Side-chain substitutions in a minibinder against a bacterial cupin

The site on this bacterial cupin poses a mixed chemical problem: aromatic and aliphatic side chains lie among acidic, basic and amide groups, many of them on loops. A binder must cover nonpolar surface without stranding the polar groups around it.

Target sequence: MIEKYNIFDEIPIDKNQEIFFEIFKNEKIKIEKIVSNGQKSPENFWYEQEKSEYILLLEGFAILQFEDFEVELKKGDCLNIKAFQKHRVKFTSLDEPTIWFAVFY

Starting 65-residue minibinder: RFRATNEQMEVVMEIAEEILESGGDPESFDEYLEEIEKEFEEAAFSPEQYRQAMRAIRNYLAANQ

In silico complex, binder last:
Amino acid sequence: MIEKYNIFDEIPIDKNQEIFFEIFKNEKIKIEKIVSNGQKSPENFWYEQEKSEYILLLEGFAILQFEDFEVELKKGDCLNIKAFQKHRVKFTSLDEPTIWFAVFY
Amino acid sequence: RFRATNEQMEVVMEIAEEILESGGDPESFDEYLEEIEKEFEEAAFSPEQYRQAMRAIRNYLAANQ
Repeated sequence: MIEKYNIFDEIPIDKNQEIFFEIFKNEKIKIEKIVSNGQKSPENFWYEQEKSEYILLLEGFAILQFEDFEVELKKGDCLNIKAFQKHRVKFTSLDEPTIWFAVFY
Repeated sequence: RFRATNEQMEVVMEIAEEILESGGDPESFDEYLEEIEKEFEEAAFSPEQYRQAMRAIRNYLAANQ
């Protein structure tokens, strides 16, 4: 069965937490839509994860901070976060949702 | 991504600050595990949130040496 899903369907506004939607998963990859509404990492809070994560920003604006540099992301920007690479979300837009498409591999 | 509510995130940061103020570092992190587990049970952390929070606290201590 072919299942069509529009990423822009279901854009919740939750100021208390980011919302994660699992779009696809098999034994090799997981694909998620992530909706941020102003969430950001606390000061000196660093995240690292076992799987690499390829992200595409579909809407909004964000700043990702890595140990030695920052990356501003706007609509259409893509980047890869390698497994165990330390990073944090320094900023996400306060007055519009930020929509992420993320592939964990 | 750290998948937690704002309130749960505050708990994580409070614990991390308390450990740092007590002289804790990444090498002595295991000495605090029992206290951390109690705080996380009180804040209703799931097993996944527990693992993410533990890693975040360790990284916080390393960043503040």

All structures and binding outcomes here are computed, and none is measured experimentally. Each round makes substitutions in the baseline, the best binder so far.

Round 1. The prediction for Arg3Trp + Ala62Glu is that binding is up. Arg3 pairs with target Glu32 and touches Phe20, but lies near the positive Lys30; Trp3 rests against target Lys30 and Phe104. Glu62 only grazes target Lys86. Relief of charge repulsion may contribute, though neither substitution is isolated. Both are carried forward.

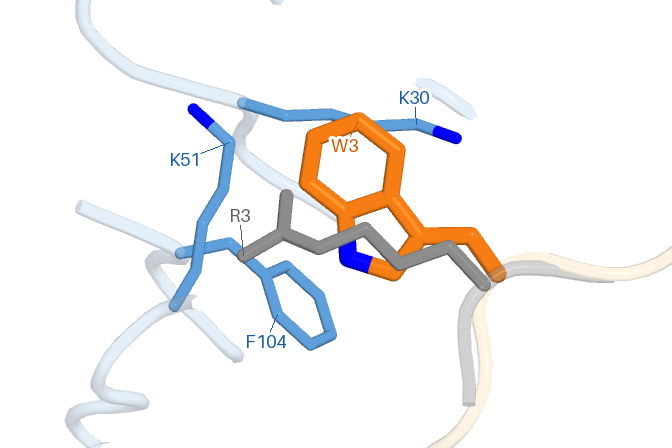
Arg3Trp near target Lys30, Lys51 and Phe104, with the old binder overlaid on the new pose (old side chain gray, new orange, target residues blue). Each close-up shows one of several predicted models, with close polar atoms joined by dashes; a bond that most other predictions lack is treated as absent in the text.

Round 2. The predicted consequence of Tyr60Ala is weakened binding. Tyr60, in helix 3, lies against target Asn44, and the variant cannot be placed reliably on the target. A methyl group probably cannot replace the ring's surface. Tyr60 stays.

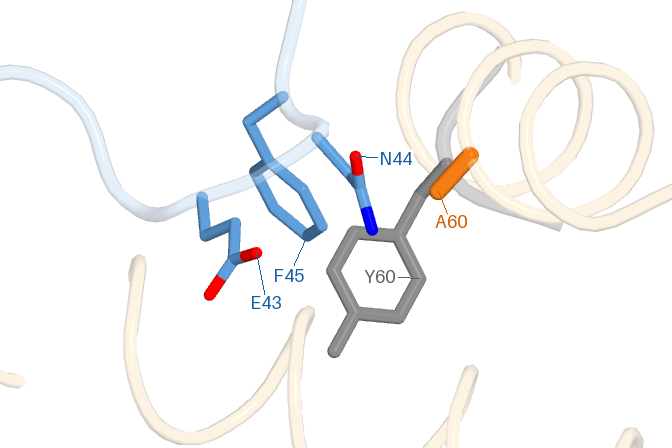
Tyr60Ala beside target Glu43, Asn44 and Phe45.

Round 3. Built from the baseline, the Asn6Thr + Val12Gln + Arg51Leu + Ala63His variant is modelled as the far weaker binder. In the baseline, Asn6 hydrogen-bonds to target Gln17 and the Glu18 backbone, Val12 brushes target Phe45, Arg51 pairs with target Glu50, and Ala63 touches target Asn44. The variant yields no dependable complex, and the loss cannot be assigned to one substitution. All are discarded.

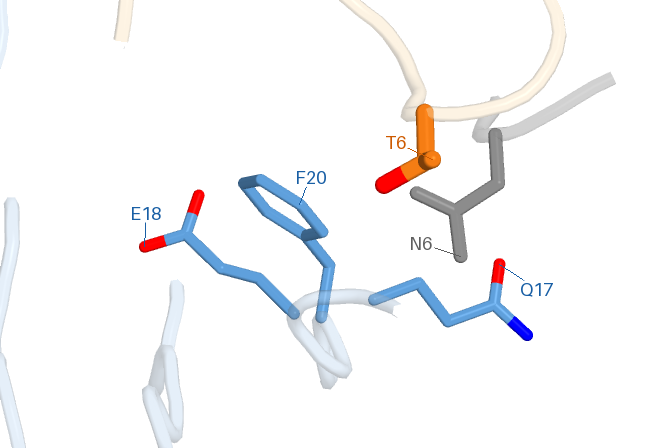
Asn6Thr, overlaid on the earlier pose, near target Gln17, Glu18 and Phe20.

Round 4. There is reason to expect that Met13Glu + Asn64Gln makes binding weaker. Met13, in helix 1, covers target Pro42 and Phe45, while Asn64 hydrogen-bonds to target Asn44. The variant's placement is uncertain. A carboxylate may be costly against that nonpolar patch, but the longer amide could also matter. The baseline stands.

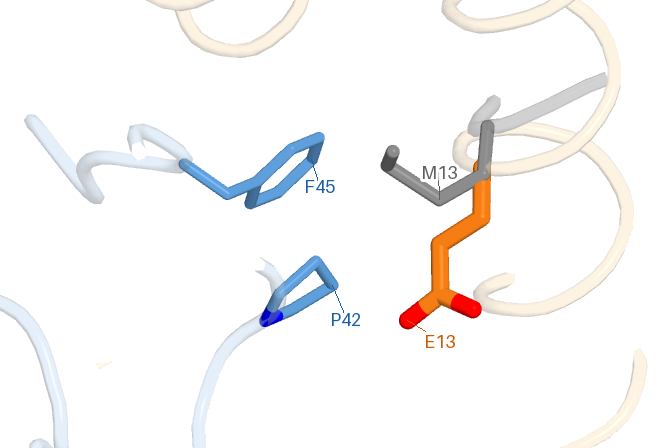
Met13Glu beside target Pro42 and Phe45.

Round 5. Compared with the baseline, Phe2Trp + Met13Gln + Glu48Asp + Asn59Lys produces far looser predicted binding. Beforehand, Phe2 touches target Tyr47, Met13 covers target Pro42 and Phe45, binder Glu48 skims target Lys51, and Asn59 hydrogen-bonds to target Glu48 and Lys86. No reliable arrangement emerges to show which change matters, and none is kept.

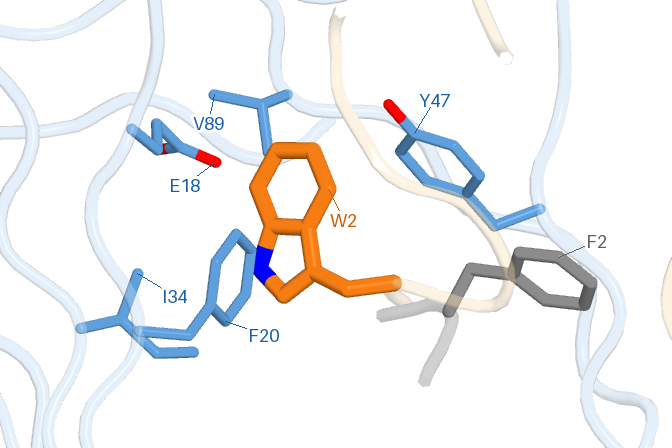
Phe2Trp among target Glu18, Phe20, Ile34, Tyr47 and Val89.

Round 6. Against the baseline, Asn6Ala + Ser22Glu + Ala56Leu + Tyr60Phe likely wins on predicted binding. Ala56 reaches only target Phe45, whereas Leu56 also meets Trp46 and Tyr47. Phe60 keeps the contact with target Asn44 and adds Phe45. Ala6 gives up the asparagine's hydrogen bonds but still touches target Gln17, and Glu22 has no steady partner. Fuller coverage of the aromatic loop plausibly explains the gain, although credit cannot be divided. All four enter the baseline.

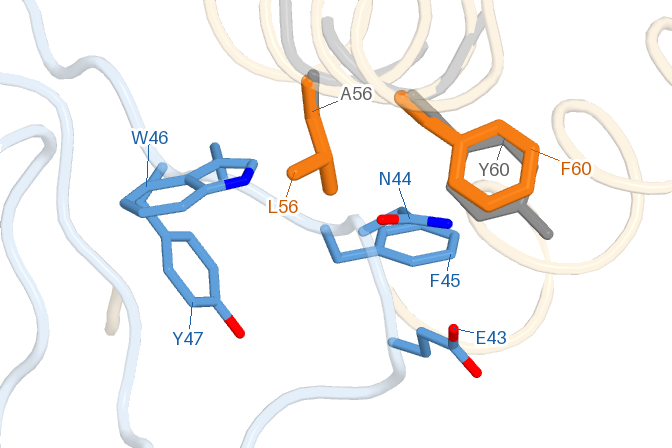
Ala56Leu + Tyr60Phe along the target loop from Glu43 to Tyr47.

Round 7. For Leu56Asn, the computed call is that binding is down. Asn56 retains target Phe45 but loses Trp46 and Tyr47, and binder Ala16 and Phe60 also lose contact with target Phe45. Since the two side chains are similar in size, leucine's nonpolar character probably matters. Leu56 stays.

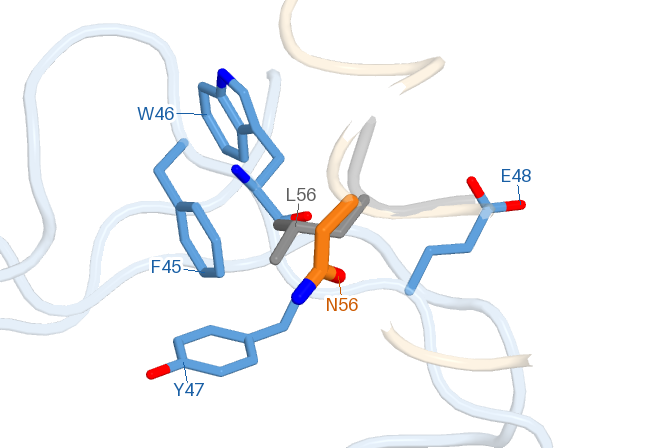
Leu56Asn beside target Phe45, Trp46, Tyr47 and Glu48.

Round 8. The expected consequence of Phe60Val is greatly weakened binding. Phe60 spans target Asn44 and Phe45, while the valine variant has no trustworthy bound position. Together with Tyr60Ala, this suggests a need for an aromatic ring's reach and breadth. Phe60 is retained.

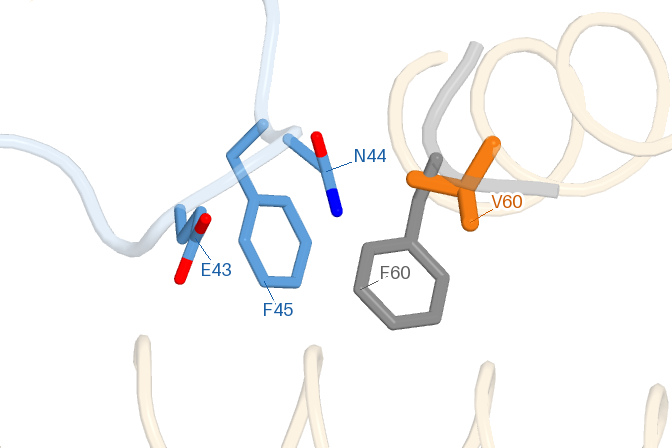
Phe60Val beside target Glu43, Asn44 and Phe45.

Round 9. The Ala6Ser variant, built from the baseline, is predicted to bind neither more strongly nor more weakly. Ser6 keeps the contact with target Gln17 and adds a hydrogen bond to it from the binder backbone, with no evident net benefit. Ala6 remains.

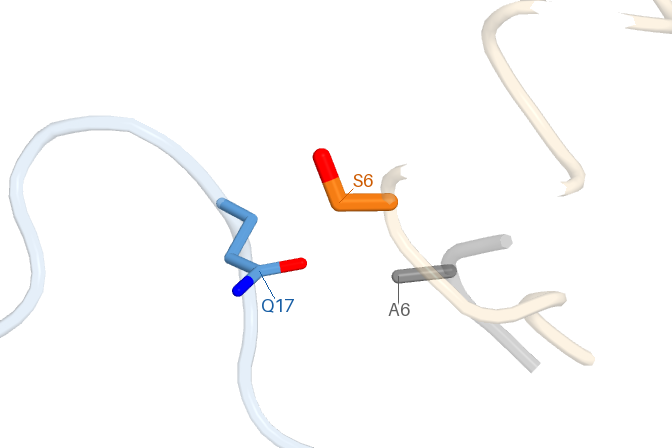
Ala6Ser beside target Gln17.

Round 10. Arg1Tyr can be expected to make binding weaker. Arg1, in the N-terminal loop, forms a salt bridge with target Glu18 and lies against Tyr47, Val89 and Trp100. Tyr1 hydrogen-bonds to target Glu18 instead, and trades Trp100 for Ile34. A neutral ring apparently does not make up for the lost charge pair. Arg1 stays.

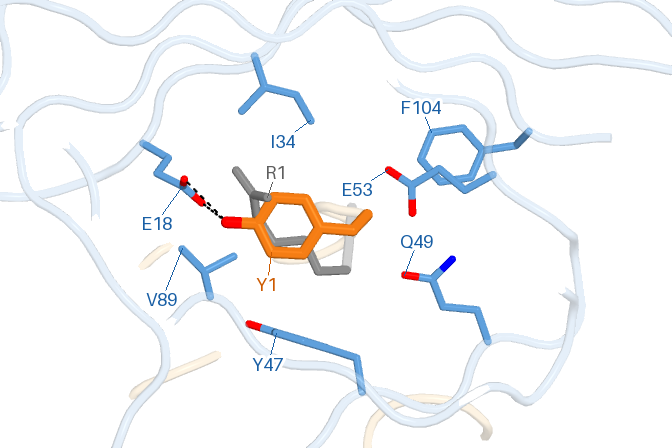
Arg1Tyr among target residues including Glu18, Ile34, Tyr47, Glu53 and Val89.

Round 11. Relative to the baseline, Trp3Asn produces far tighter modelled binding. By now Trp3 only grazes target Lys30 and Tyr47. Asn3 settles against target Phe20, and binder Met9 regains target Phe45. A small, neutral residue may suit this loop position because it avoids both tryptophan's bulk and arginine's positive charge. Asn3 is carried forward.

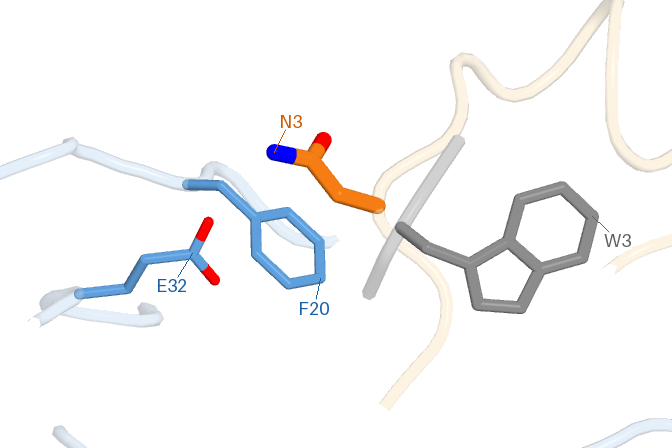
Trp3Asn near target Phe20 and Glu32, with the old binder overlaid on the new pose.

Round 12. Arg51Val likely ties with the baseline on predicted binding. The salt bridge from Arg51 to target Glu50 disappears, and Val51 makes no lasting contact. Binder Arg55 also loses target Glu50 but gains a hydrogen bond to the target Glu48 backbone. Pairing with Glu50 therefore seems dispensable. The baseline is unchanged.

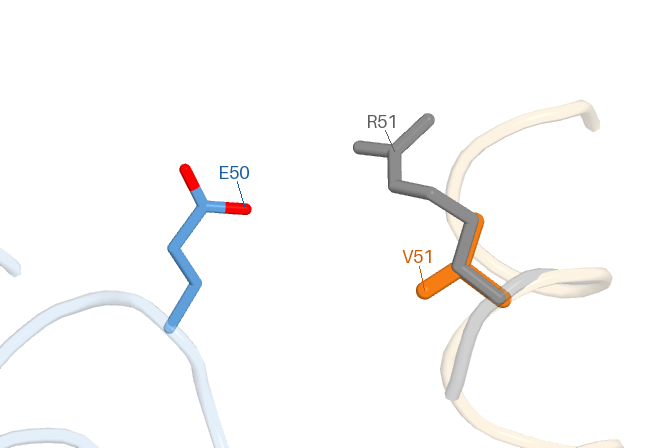
Arg51Val beside target Glu50.

Round 13. The prediction for Asn59Met is that binding is sharply down. Asn59, in helix 3, hydrogen-bonds to the target's Trp46 backbone and to its Glu48. Met59 touches both, and target Lys86, but makes neither bond. It probably covers polar groups without satisfying them. Asn59 stays.

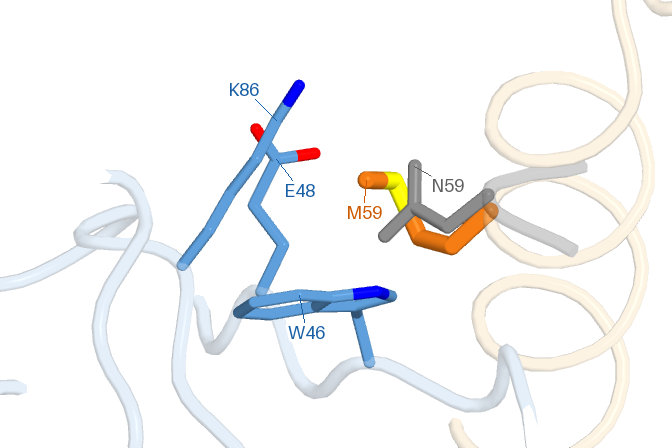
Asn59Met among target Trp46, Glu48 and Lys86.

Round 14. The modelled consequence of Met9Trp is strengthened binding. Met9, in helix 1, contacts target Pro42 and Phe45; Trp9 keeps both and reaches Tyr47. Binder Arg55 gains a salt bridge with target Glu48, although Arg1 loses backbone hydrogen bonds and Phe2 leaves target Tyr47. The broad indole likely covers the aromatic loop more fully. Trp9 joins the baseline.

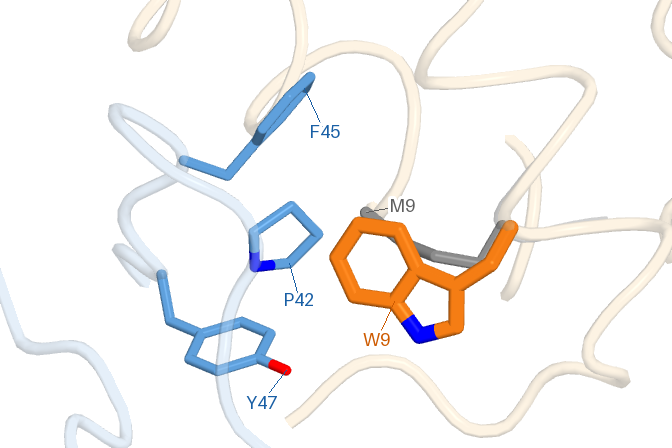
Met9Trp beside target Pro42, Phe45 and Tyr47.

Round 15. Made from the baseline, the Arg55Gln variant is predicted to be the weaker binder. Arg55 forms a salt bridge with target Glu48, which the shorter, neutral Gln55 hardly reaches. Binder Trp9 also loses target Tyr47. The charge pair may help seat the binder against this loop. Arg55 is retained.

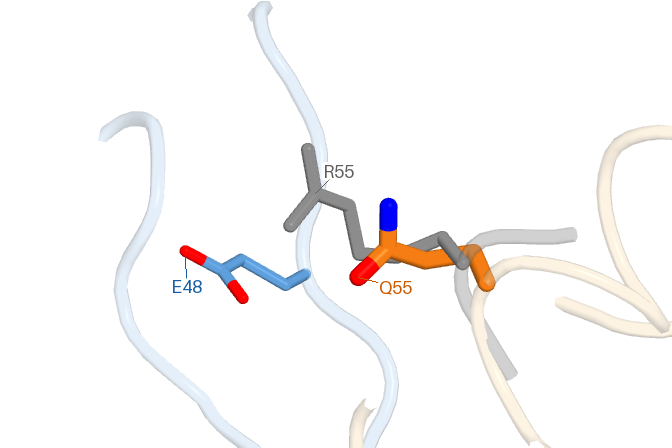
Arg55Gln beside target Glu48.

Round 16. There is reason to expect that Arg1Phe + Glu48Val + Leu56Ser + Ala63Val makes binding far weaker. Phe1 makes broad contact but cannot form the salt bridge with target Glu18, and binder Val48 loses the one with target Lys30. Ser56 exchanges contact with target Tyr47 for a hydrogen bond to the Trp46 backbone, a bond that binder Asn59 loses. Val63 still touches target Asn44. The result agrees with rounds 7 and 10 but isolates no cause. The set is dropped.

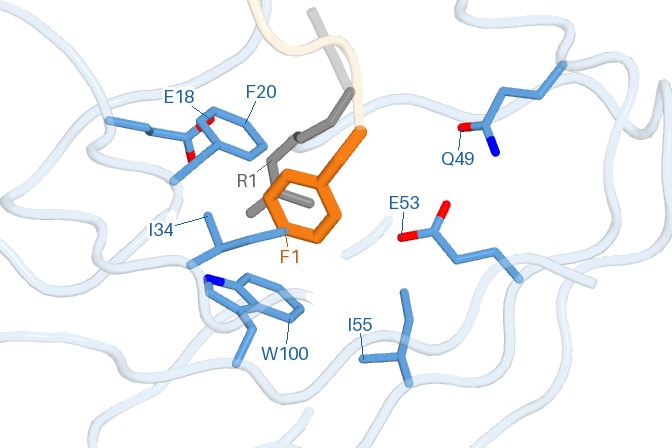
Arg1Phe among target residues including Glu18, Phe20, Ile34, Ile55 and Trp100.

Round 17. Compared with the baseline, Glu21Ala + Ala44Asn produces equivalent computed binding. These binder positions, in helix 1 and a loop, have no steady target contact before or after, which fits the outcome. Neither substitution is kept.

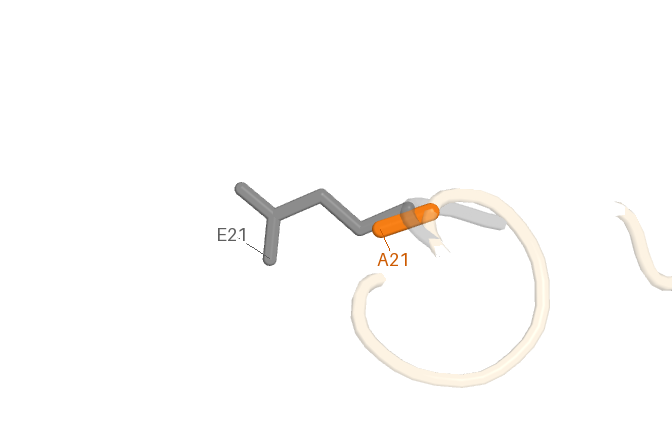
Glu21Ala, with no target residue close enough to draw.

Round 18. Against the baseline, Glu41Ala + Met54Lys likely ties on modelled binding. Neither the old nor the new residues, in helices 2 and 3, consistently engage the target, so the altered charges appear to matter little. The baseline stands.

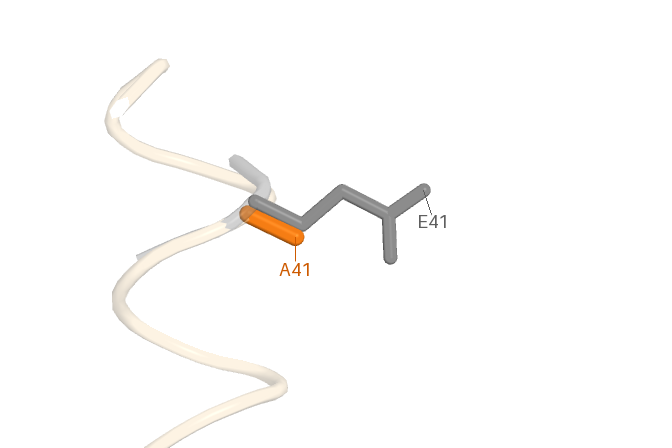
Glu41Ala, with no target residue within drawing range.

The best design overall is that of round 14, predicted to bind far better than the start. It carries Arg3Asn + Asn6Ala + Met9Trp + Ser22Glu + Ala56Leu + Tyr60Phe + Ala62Glu, and its interface is modelled with confidence.

Final sequence: RFNATAEQWEVVMEIAEEILEEGGDPESFDEYLEEIEKEFEEAAFSPEQYRQAMRLIRNFLEANQ

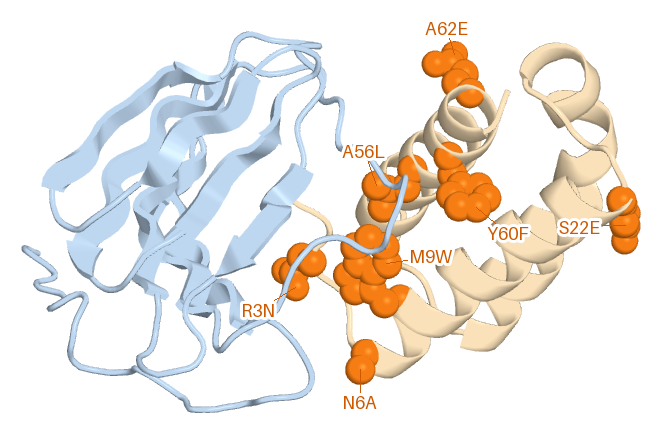
The final complex, with the target pale blue, the binder pale orange and side chains that differ from the start as orange spheres.

The predictions favor a binder that covers the target loop from Pro42 to Tyr47 with large nonpolar side chains: tryptophan at position 9, leucine at 56 and an aromatic ring at 60. Binder Met13 shares this patch, although it is never varied alone. Around it, they favor matched polar partners: Arg1 for target Glu18, Arg55 for target Glu48, and the Asn59 amide for the target's Trp46 backbone and Glu48. At position 3, a small, neutral asparagine against target Phe20 fares best.

The predictions disfavor shrinking position 60, making 56 polar, replacing the amide at 59 with a nonpolar chain, or removing the positive charge at 1 or 55. Extra contact is not expected to help when it costs these polar pairings, and the substitutions confined to positions away from the interface offer no predicted gain.